# Edits to a minibinder against an ABM domain-containing protein

The target was an ABM domain-containing protein from Alphaproteobacteria. Its binding site comprised a helical stretch, neighbouring strands and a short loop.

Target sequence: MAIMMISDVAGQSVEGYERVLETVQPHYADAQGFLMHSAHATEGGWRIVEVWESREDAGRFFAQHVAPNLPKGIQPKARFESLHTLVRR

Starting binder, 69 residues: MEEVEELIVAIYEGEDTEIITREDLERIYKFLYPDGDLSILDGMDRIQIIDFLRFAFHEDMEEIAKEMQ

Predicted starting complex, target first:
Amino acid sequence: MAIMMISDVAGQSVEGYERVLETVQPHYADAQGFLMHSAHATEGGWRIVEVWESREDAGRFFAQHVAPNLPKGIQPKARFESLHTLVRR
Amino acid sequence: MEEVEELIVAIYEGEDTEIITREDLERIYKFLYPDGDLSILDGMDRIQIIDFLRFAFHEDMEEIAKEMQ
Repeated sequence: MAIMMISDVAGQSVEGYERVLETVQPHYADAQGFLMHSAHATEGGWRIVEVWESREDAGRFFAQHVAPNLPKGIQPKARFESLHTLVRR
Repeated sequence: MEEVEELIVAIYEGEDTEIITREDLERIYKFLYPDGDLSILDGMDRIQIIDFLRFAFHEDMEEIAKEMQ
């Protein structure tokens, strides 16, 4: 069952987000369980919304590729919600 | 049992994690996710495992930290 990941990244800027994405994006193609990545600015920083096959797949990807490239002092906090339905193009 | 929950609180609160060993982190993972496969941690070092746990099990750790206060 697919799972939705919602991660609020307090203090992240558009430039910071794009810098991380530039480094991380090539790894999505081979990421176990990856289905979708989206993101938008929030008043306090940035919000990442992803869909994965499991929370451990998302967590592994985060630890291996995202965390090493985050600005010092930025610690995203994720919550996960099971998806009843996922329809993709 | 109580020791694992104390380690979880230390990780969640960001306190001195330098003494937390890889063996401890594996115990924490199995505590938070008993059905999980430890092989998910293969290839991760201690810091990566800490980042993994904080990210993937944030809400679980938060609940435990609140219960122990």

Target R55 to A67 supplied the helical face, Q75 and P76 the loop, and M5, S7 and K77 to F80 the strands. The binder approached mainly through helix 3 and a preceding loop. All structures, and all judgments of whether binding rose, fell or held, were computed rather than measured. Each design was built from and compared with the incumbent, the best design up to that point. Residues belong to the binder unless marked as the target's.

## Helix 3 and the adjoining loop

The first design combined F55E and E59I. F55 had rested against target M5, G59, F62, A78 and F80, and E59 against target R79. Taken together, the edits appeared to disfavor predicted binding strongly. No reliable binding mode emerged. A carboxylate among nonpolar groups was a plausible cause, although E59I could have contributed.

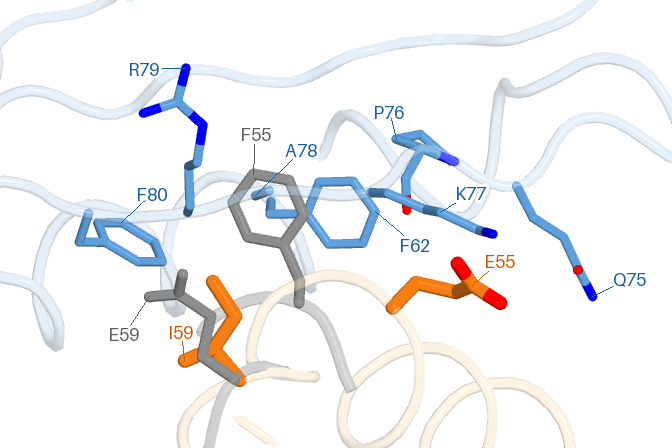
F55E and E59I near target F62 and Q75 to F80, with old side chains gray, new ones orange and target residues blue. Dashes in these pictures mark polar contacts in a single prediction; the description keeps to bonds found in a majority of the models.

Q48Y and F52W came next. Q48 had grazed target A63 and Q64, while F52 lay along target E56, G59 and R60. For this variant, predicted binding deteriorated sharply, and the binder could not be placed with confidence. Glycine leaves a flat helical surface suited to a ring, but tryptophan may have been too large there. The tyrosine's share was unresolved.

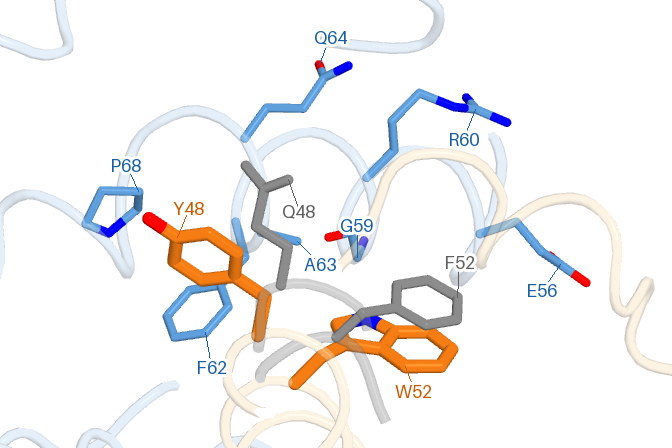
F52W and Q48Y near target E56, G59, R60, A63 and Q64.

Y29L altered a helix 2 residue without steady target contact, and F57L a ring that leaned on target R55. The pair registered as a possible affinity gain in the model and became the incumbent. L57 still met target R55, and L29 stayed off the interface. F55 gained target P76, K77 and a backbone hydrogen bond with target A78 but left target F80, while M44 and F52 left target R60. The helix may have settled differently, though neither edit could be credited alone.

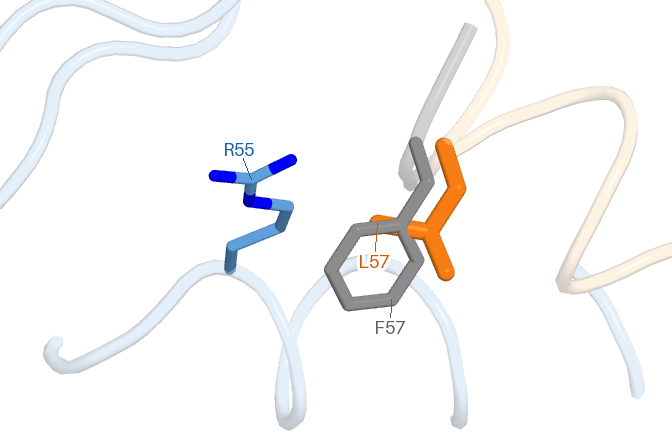
F57L beside target R55.

In the loop, I40T was paired with G43V. I40 had initially touched target E56 and R60, and G43 had skirted target Q64. The resulting binder was predicted to be on par with the incumbent. T40 hydrogen-bonded to target R60, V43 remained peripheral, and Y33, D37 and M44 added contacts with the target helix. Such contacts, probably exposed to water, may have been worth little.

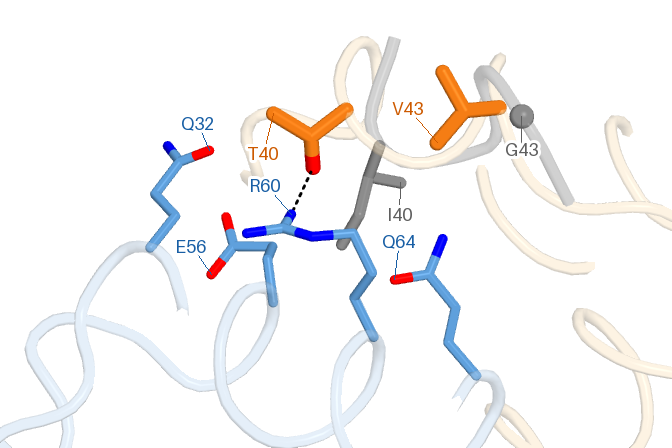
I40T and G43V near target E56, R60 and Q64.

H58Y and D60E changed a residue lying against target K77 and one forming a salt bridge with target R55. With these edits, the modelled association seemed to improve, and both were carried forward. The partners were unchanged. Tyrosine may have covered more of the lysine's hydrocarbon stem, or the longer glutamate may have reached the arginine more easily.

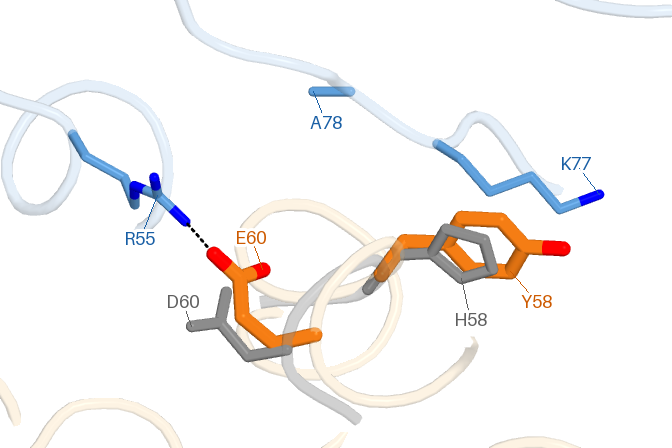
H58Y and D60E with target R55, K77 and A78.

## The face around target R55 and G59

F52Q replaced the ring that now covered target E56 and G59. In summary, it was a large predicted setback. Q52 hydrogen-bonded to the backbone of target G59 but left target E56, while D51 lost target A63 and F55 lost target K77. That bond, and a new one from the D37 backbone to target E56, apparently could not replace a broad nonpolar surface.

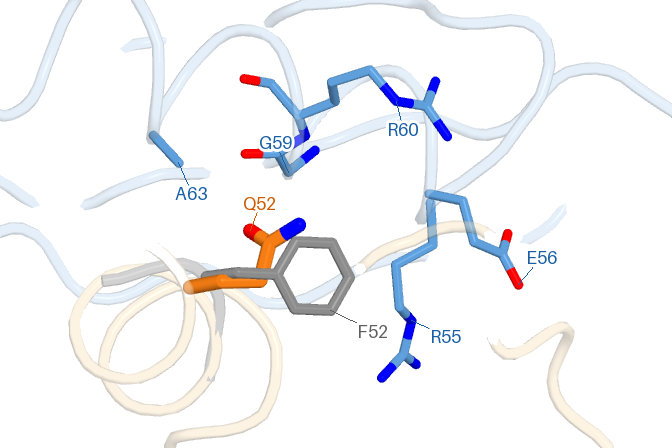
F52Q against target E56, G59, R60 and A63.

L57E put an acid where leucine had leaned on target R55. Taken on its own, it appeared to disfavor binding in the model. E57 formed a salt bridge with that arginine, but the hydrogen bonds from Y33 to target E56 and from the A56 backbone to target R55 disappeared. With E60 already offering a countercharge, nonpolar cover was probably more useful here.

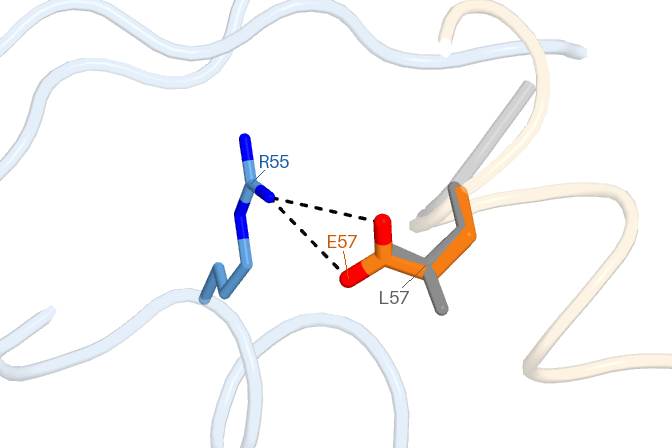
L57E beside target R55.

R54H was combined with E60R. R54 had only brushed target Q75, P76 and K77, whereas E60 held the salt bridge to target R55. For this variant, computed binding deteriorated severely. H54 remained marginal, R60 made no steady contact, and L57 lost target R55. Charge reversal beside the target arginine was the likelier cause, though it was not isolated.

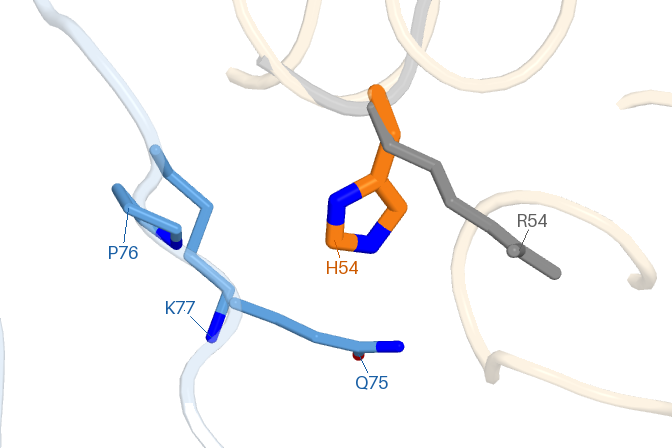
R54H near target Q75, P76 and K77.

F52K exchanged the ring over target E56 and G59 for a lysine. The prediction flagged a possible large loss of affinity, and no dependable pose was found. Despite the nearby target glutamate, a flexible, charged chain was probably a poor substitute for a flat ring.

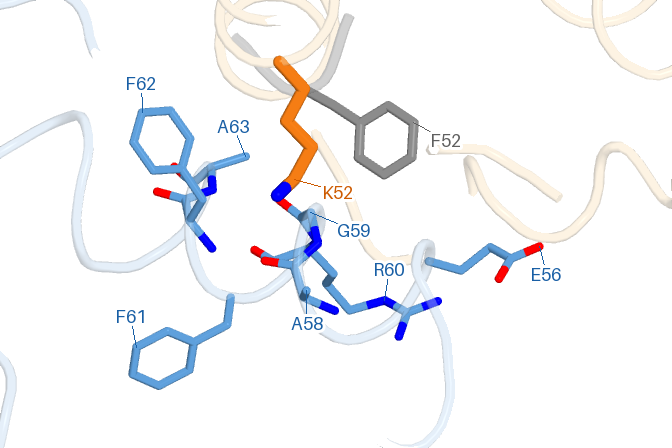
F52K laid onto the earlier design's pose, near target E56, G59, R60 and A63.

## The strand contacts and their surroundings

F55E was next paired with L57S. F55 had nestled among target M5, F62, P76, K77 and A78, and L57 against target R55. This was likely a far poorer binder than the incumbent, according to the model, which gave no trustworthy arrangement. Both edits removed nonpolar surface, and the recurrence of F55E strengthened the suspicion against an acid there.

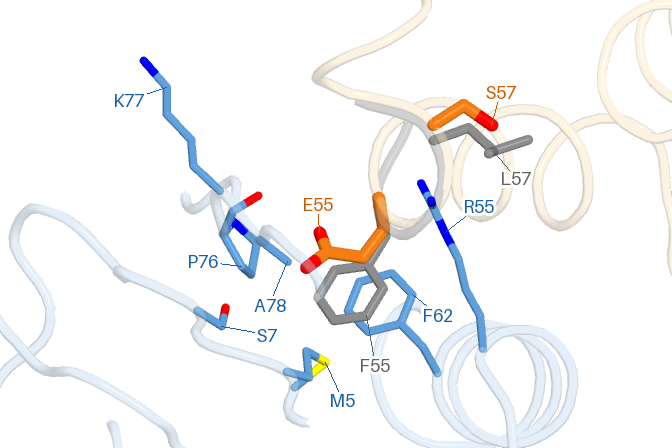
F55E and L57S near target M5, R55, F62, P76 and A78.

D51S shortened a residue touching target A63 and A67. With it, the predicted association seemed to hold, and the incumbent stayed. S51 kept only target A63, suggesting that neither the charge nor the longer reach mattered much.

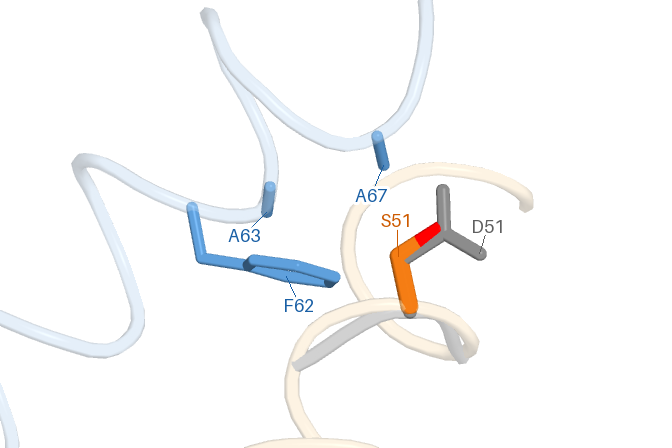
D51S near target F62, A63 and A67.

I40Y and E59Q altered residues in contact with target E56 and R79, respectively. The computed verdict was a setback. Both contacts survived, and the Y40 backbone hydrogen-bonded to target R60, so the contacts did not explain the decline.

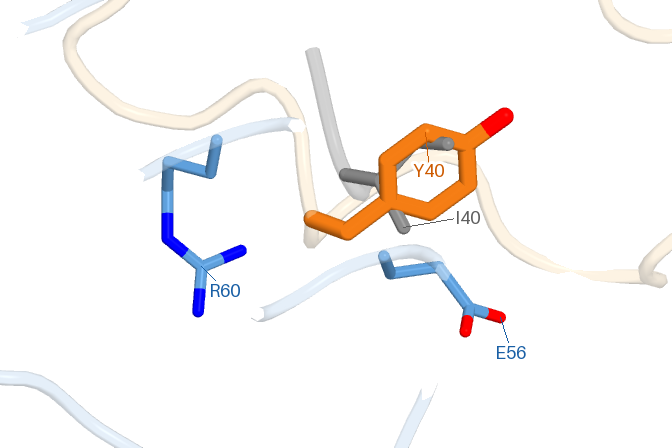
I40Y near target E56 and R60.

I40R, at the same loop contact, was combined with A56E. A56 had touched target F80 and hydrogen-bonded through its backbone to target R55. Together the edits appeared to disfavor modelled binding heavily, leaving no credible pose. Glutamate may not have fitted the alanine's space, or arginine may have been repelled by target R60.

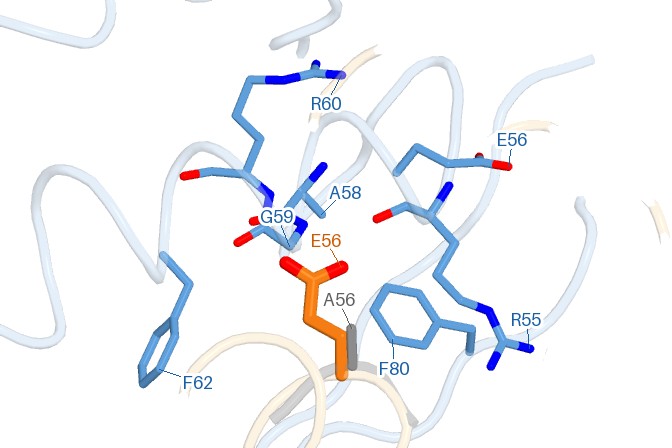
A56E laid onto the earlier design's pose, near target R55, G59, F62 and F80.

Q48V changed the glancing contact with target A63 and Q64, while F55G removed the ring beside target M5, F62, P76, K77 and A78. Predicted binding for this variant deteriorated greatly, and its placement was uncertain. Glycine would both empty the nonpolar patch and loosen the helix, making F55G the more probable cause.

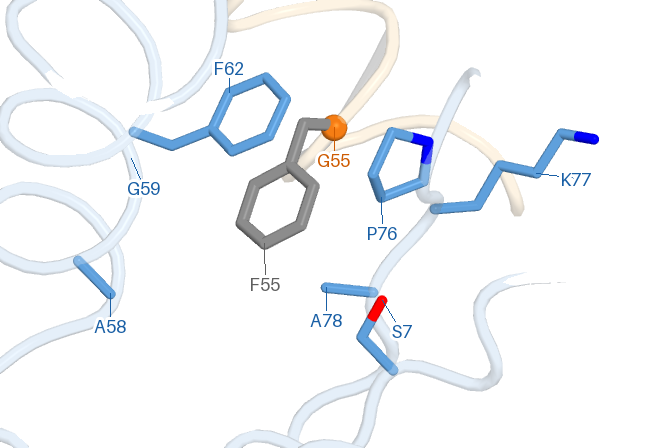
F55G laid onto the earlier design's pose, near target S7, F62, P76 and A78.

Q48N and E59Q changed residues at the fringe of target A63 and Q64 and against target R79, respectively. The model flagged a possible affinity loss, although the contacts were unchanged. E59Q had now appeared in two designs with weaker predicted binding, but never alone.

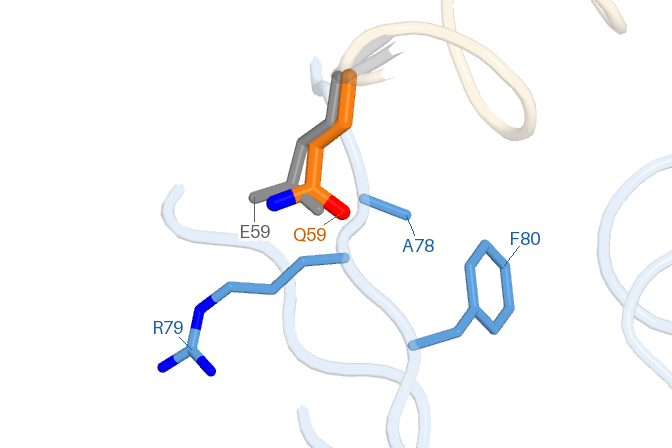
E59Q beside target A78, R79 and F80.

## The target helix and its margins

L57F restored the original ring in place of the leucine against target R55. It was predicted to be a better binder than the incumbent and replaced it. F57 kept that contact, R54 engaged target Q75 with a hydrogen bond, and F55 regained target F80. F55 gave up target K77 and the backbone bond to target A78, and A56 left target F80. An aromatic face may have suited the arginine better. The earlier gain could thus have come from Y29L, or the preference at position 57 could have shifted with Y58 and E60 present.

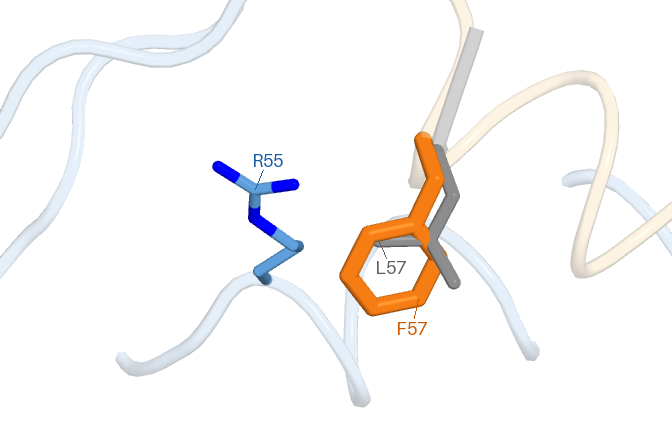
L57F beside target R55.

F52Y and F57M changed the rings against target E56, G59 and R60 and against target R55, respectively. With them, the computed association seemed to deteriorate. Y52 lost target R60, while M57 still touched target R55. R54 released target Q75, and F55 and A56 largely reverted to their contacts in the L57 design. The added hydroxyl or the missing ring could have been responsible.

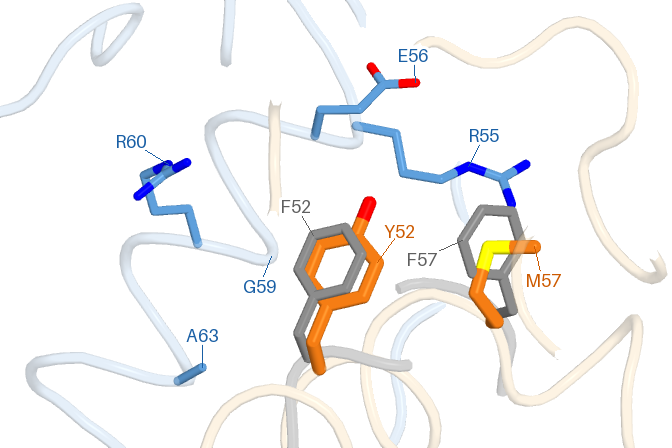
F52Y and F57M near target R55, E56, G59 and R60.

D16G affected a loop residue with no steady target contact, and Y33R one that hydrogen-bonded to target E56. The pair amounted to a neutral change in the prediction and was not kept. G16 stayed off the interface, R33 formed a salt bridge with target E56, and F55 reached target S7. One polar interaction had apparently substituted for another.

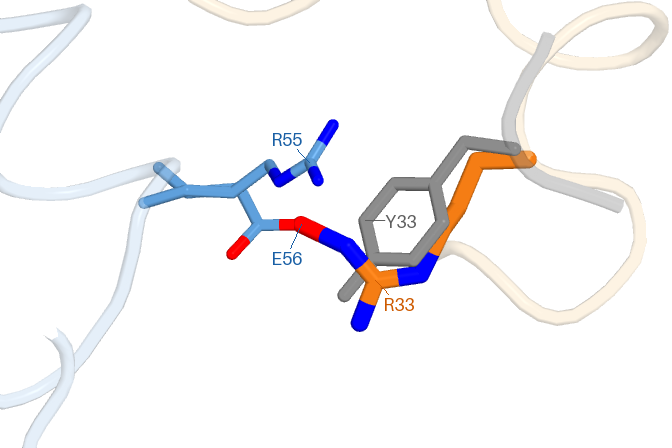
Y33R near target R55 and E56.

D51S, at the contact with target A63 and A67, was paired with E59P, at the contact with target R79. Together they appeared binding-neutral in the model, and the incumbent stood. S51 again kept only target A63, and P59 still met target R79. R54 moved its hydrogen bond to the backbone of target P76, F55 traded target P76 for target S7, and the contact between A56 and target R55 diminished. Because proline is uncharged, loss of charge alone could not readily explain the E59Q results.

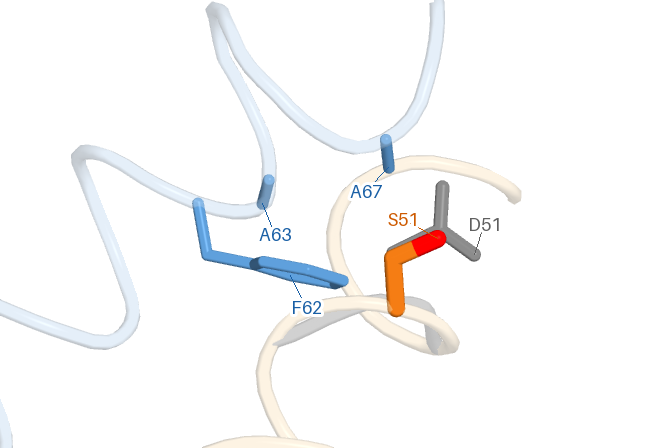
D51S near target F62, A63 and A67.

## The interface as a whole

The best design overall was the one produced by L57F, which differed from the start by Y29L, H58Y and D60E. It was predicted to bind far better than the starting binder, with a confidently modelled interface.

Final sequence: MEEVEELIVAIYEGEDTEIITREDLERILKFLYPDGDLSILDGMDRIQIIDFLRFAFYEEMEEIAKEMQ

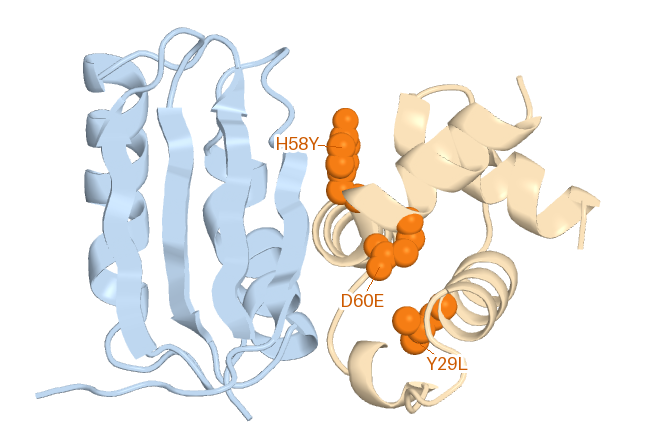
The final complex, with the target pale blue, the binder pale orange and side chains that differ from the start shown as orange spheres.

The predictions favored phenylalanine at binder position 52, lying over target G59, and at position 55, among target M5, F62, P76, A78 and F80. Every design that replaced either ring fared worse, although only position 52 was edited alone. Around target R55, they favored an aromatic ring at 57, an acid at 60 and the backbone hydrogen bond from a small A56. Tyrosine at 58, against target K77, and leucine at 29, away from the interface, accompanied predicted gains without being isolated.

The margins appeared more tolerant, accepting serine at 51 and, in paired edits, arginine at 33, threonine at 40 and proline at 59. The predictions argued against polar or charged side chains at 52 and an acid at 57. Less directly, they disfavored glutamate or glycine at 55, glutamate at 56, glutamine at 59 and arginine at 60. New hydrogen bonds and salt bridges did not compensate for lost nonpolar contact with this target.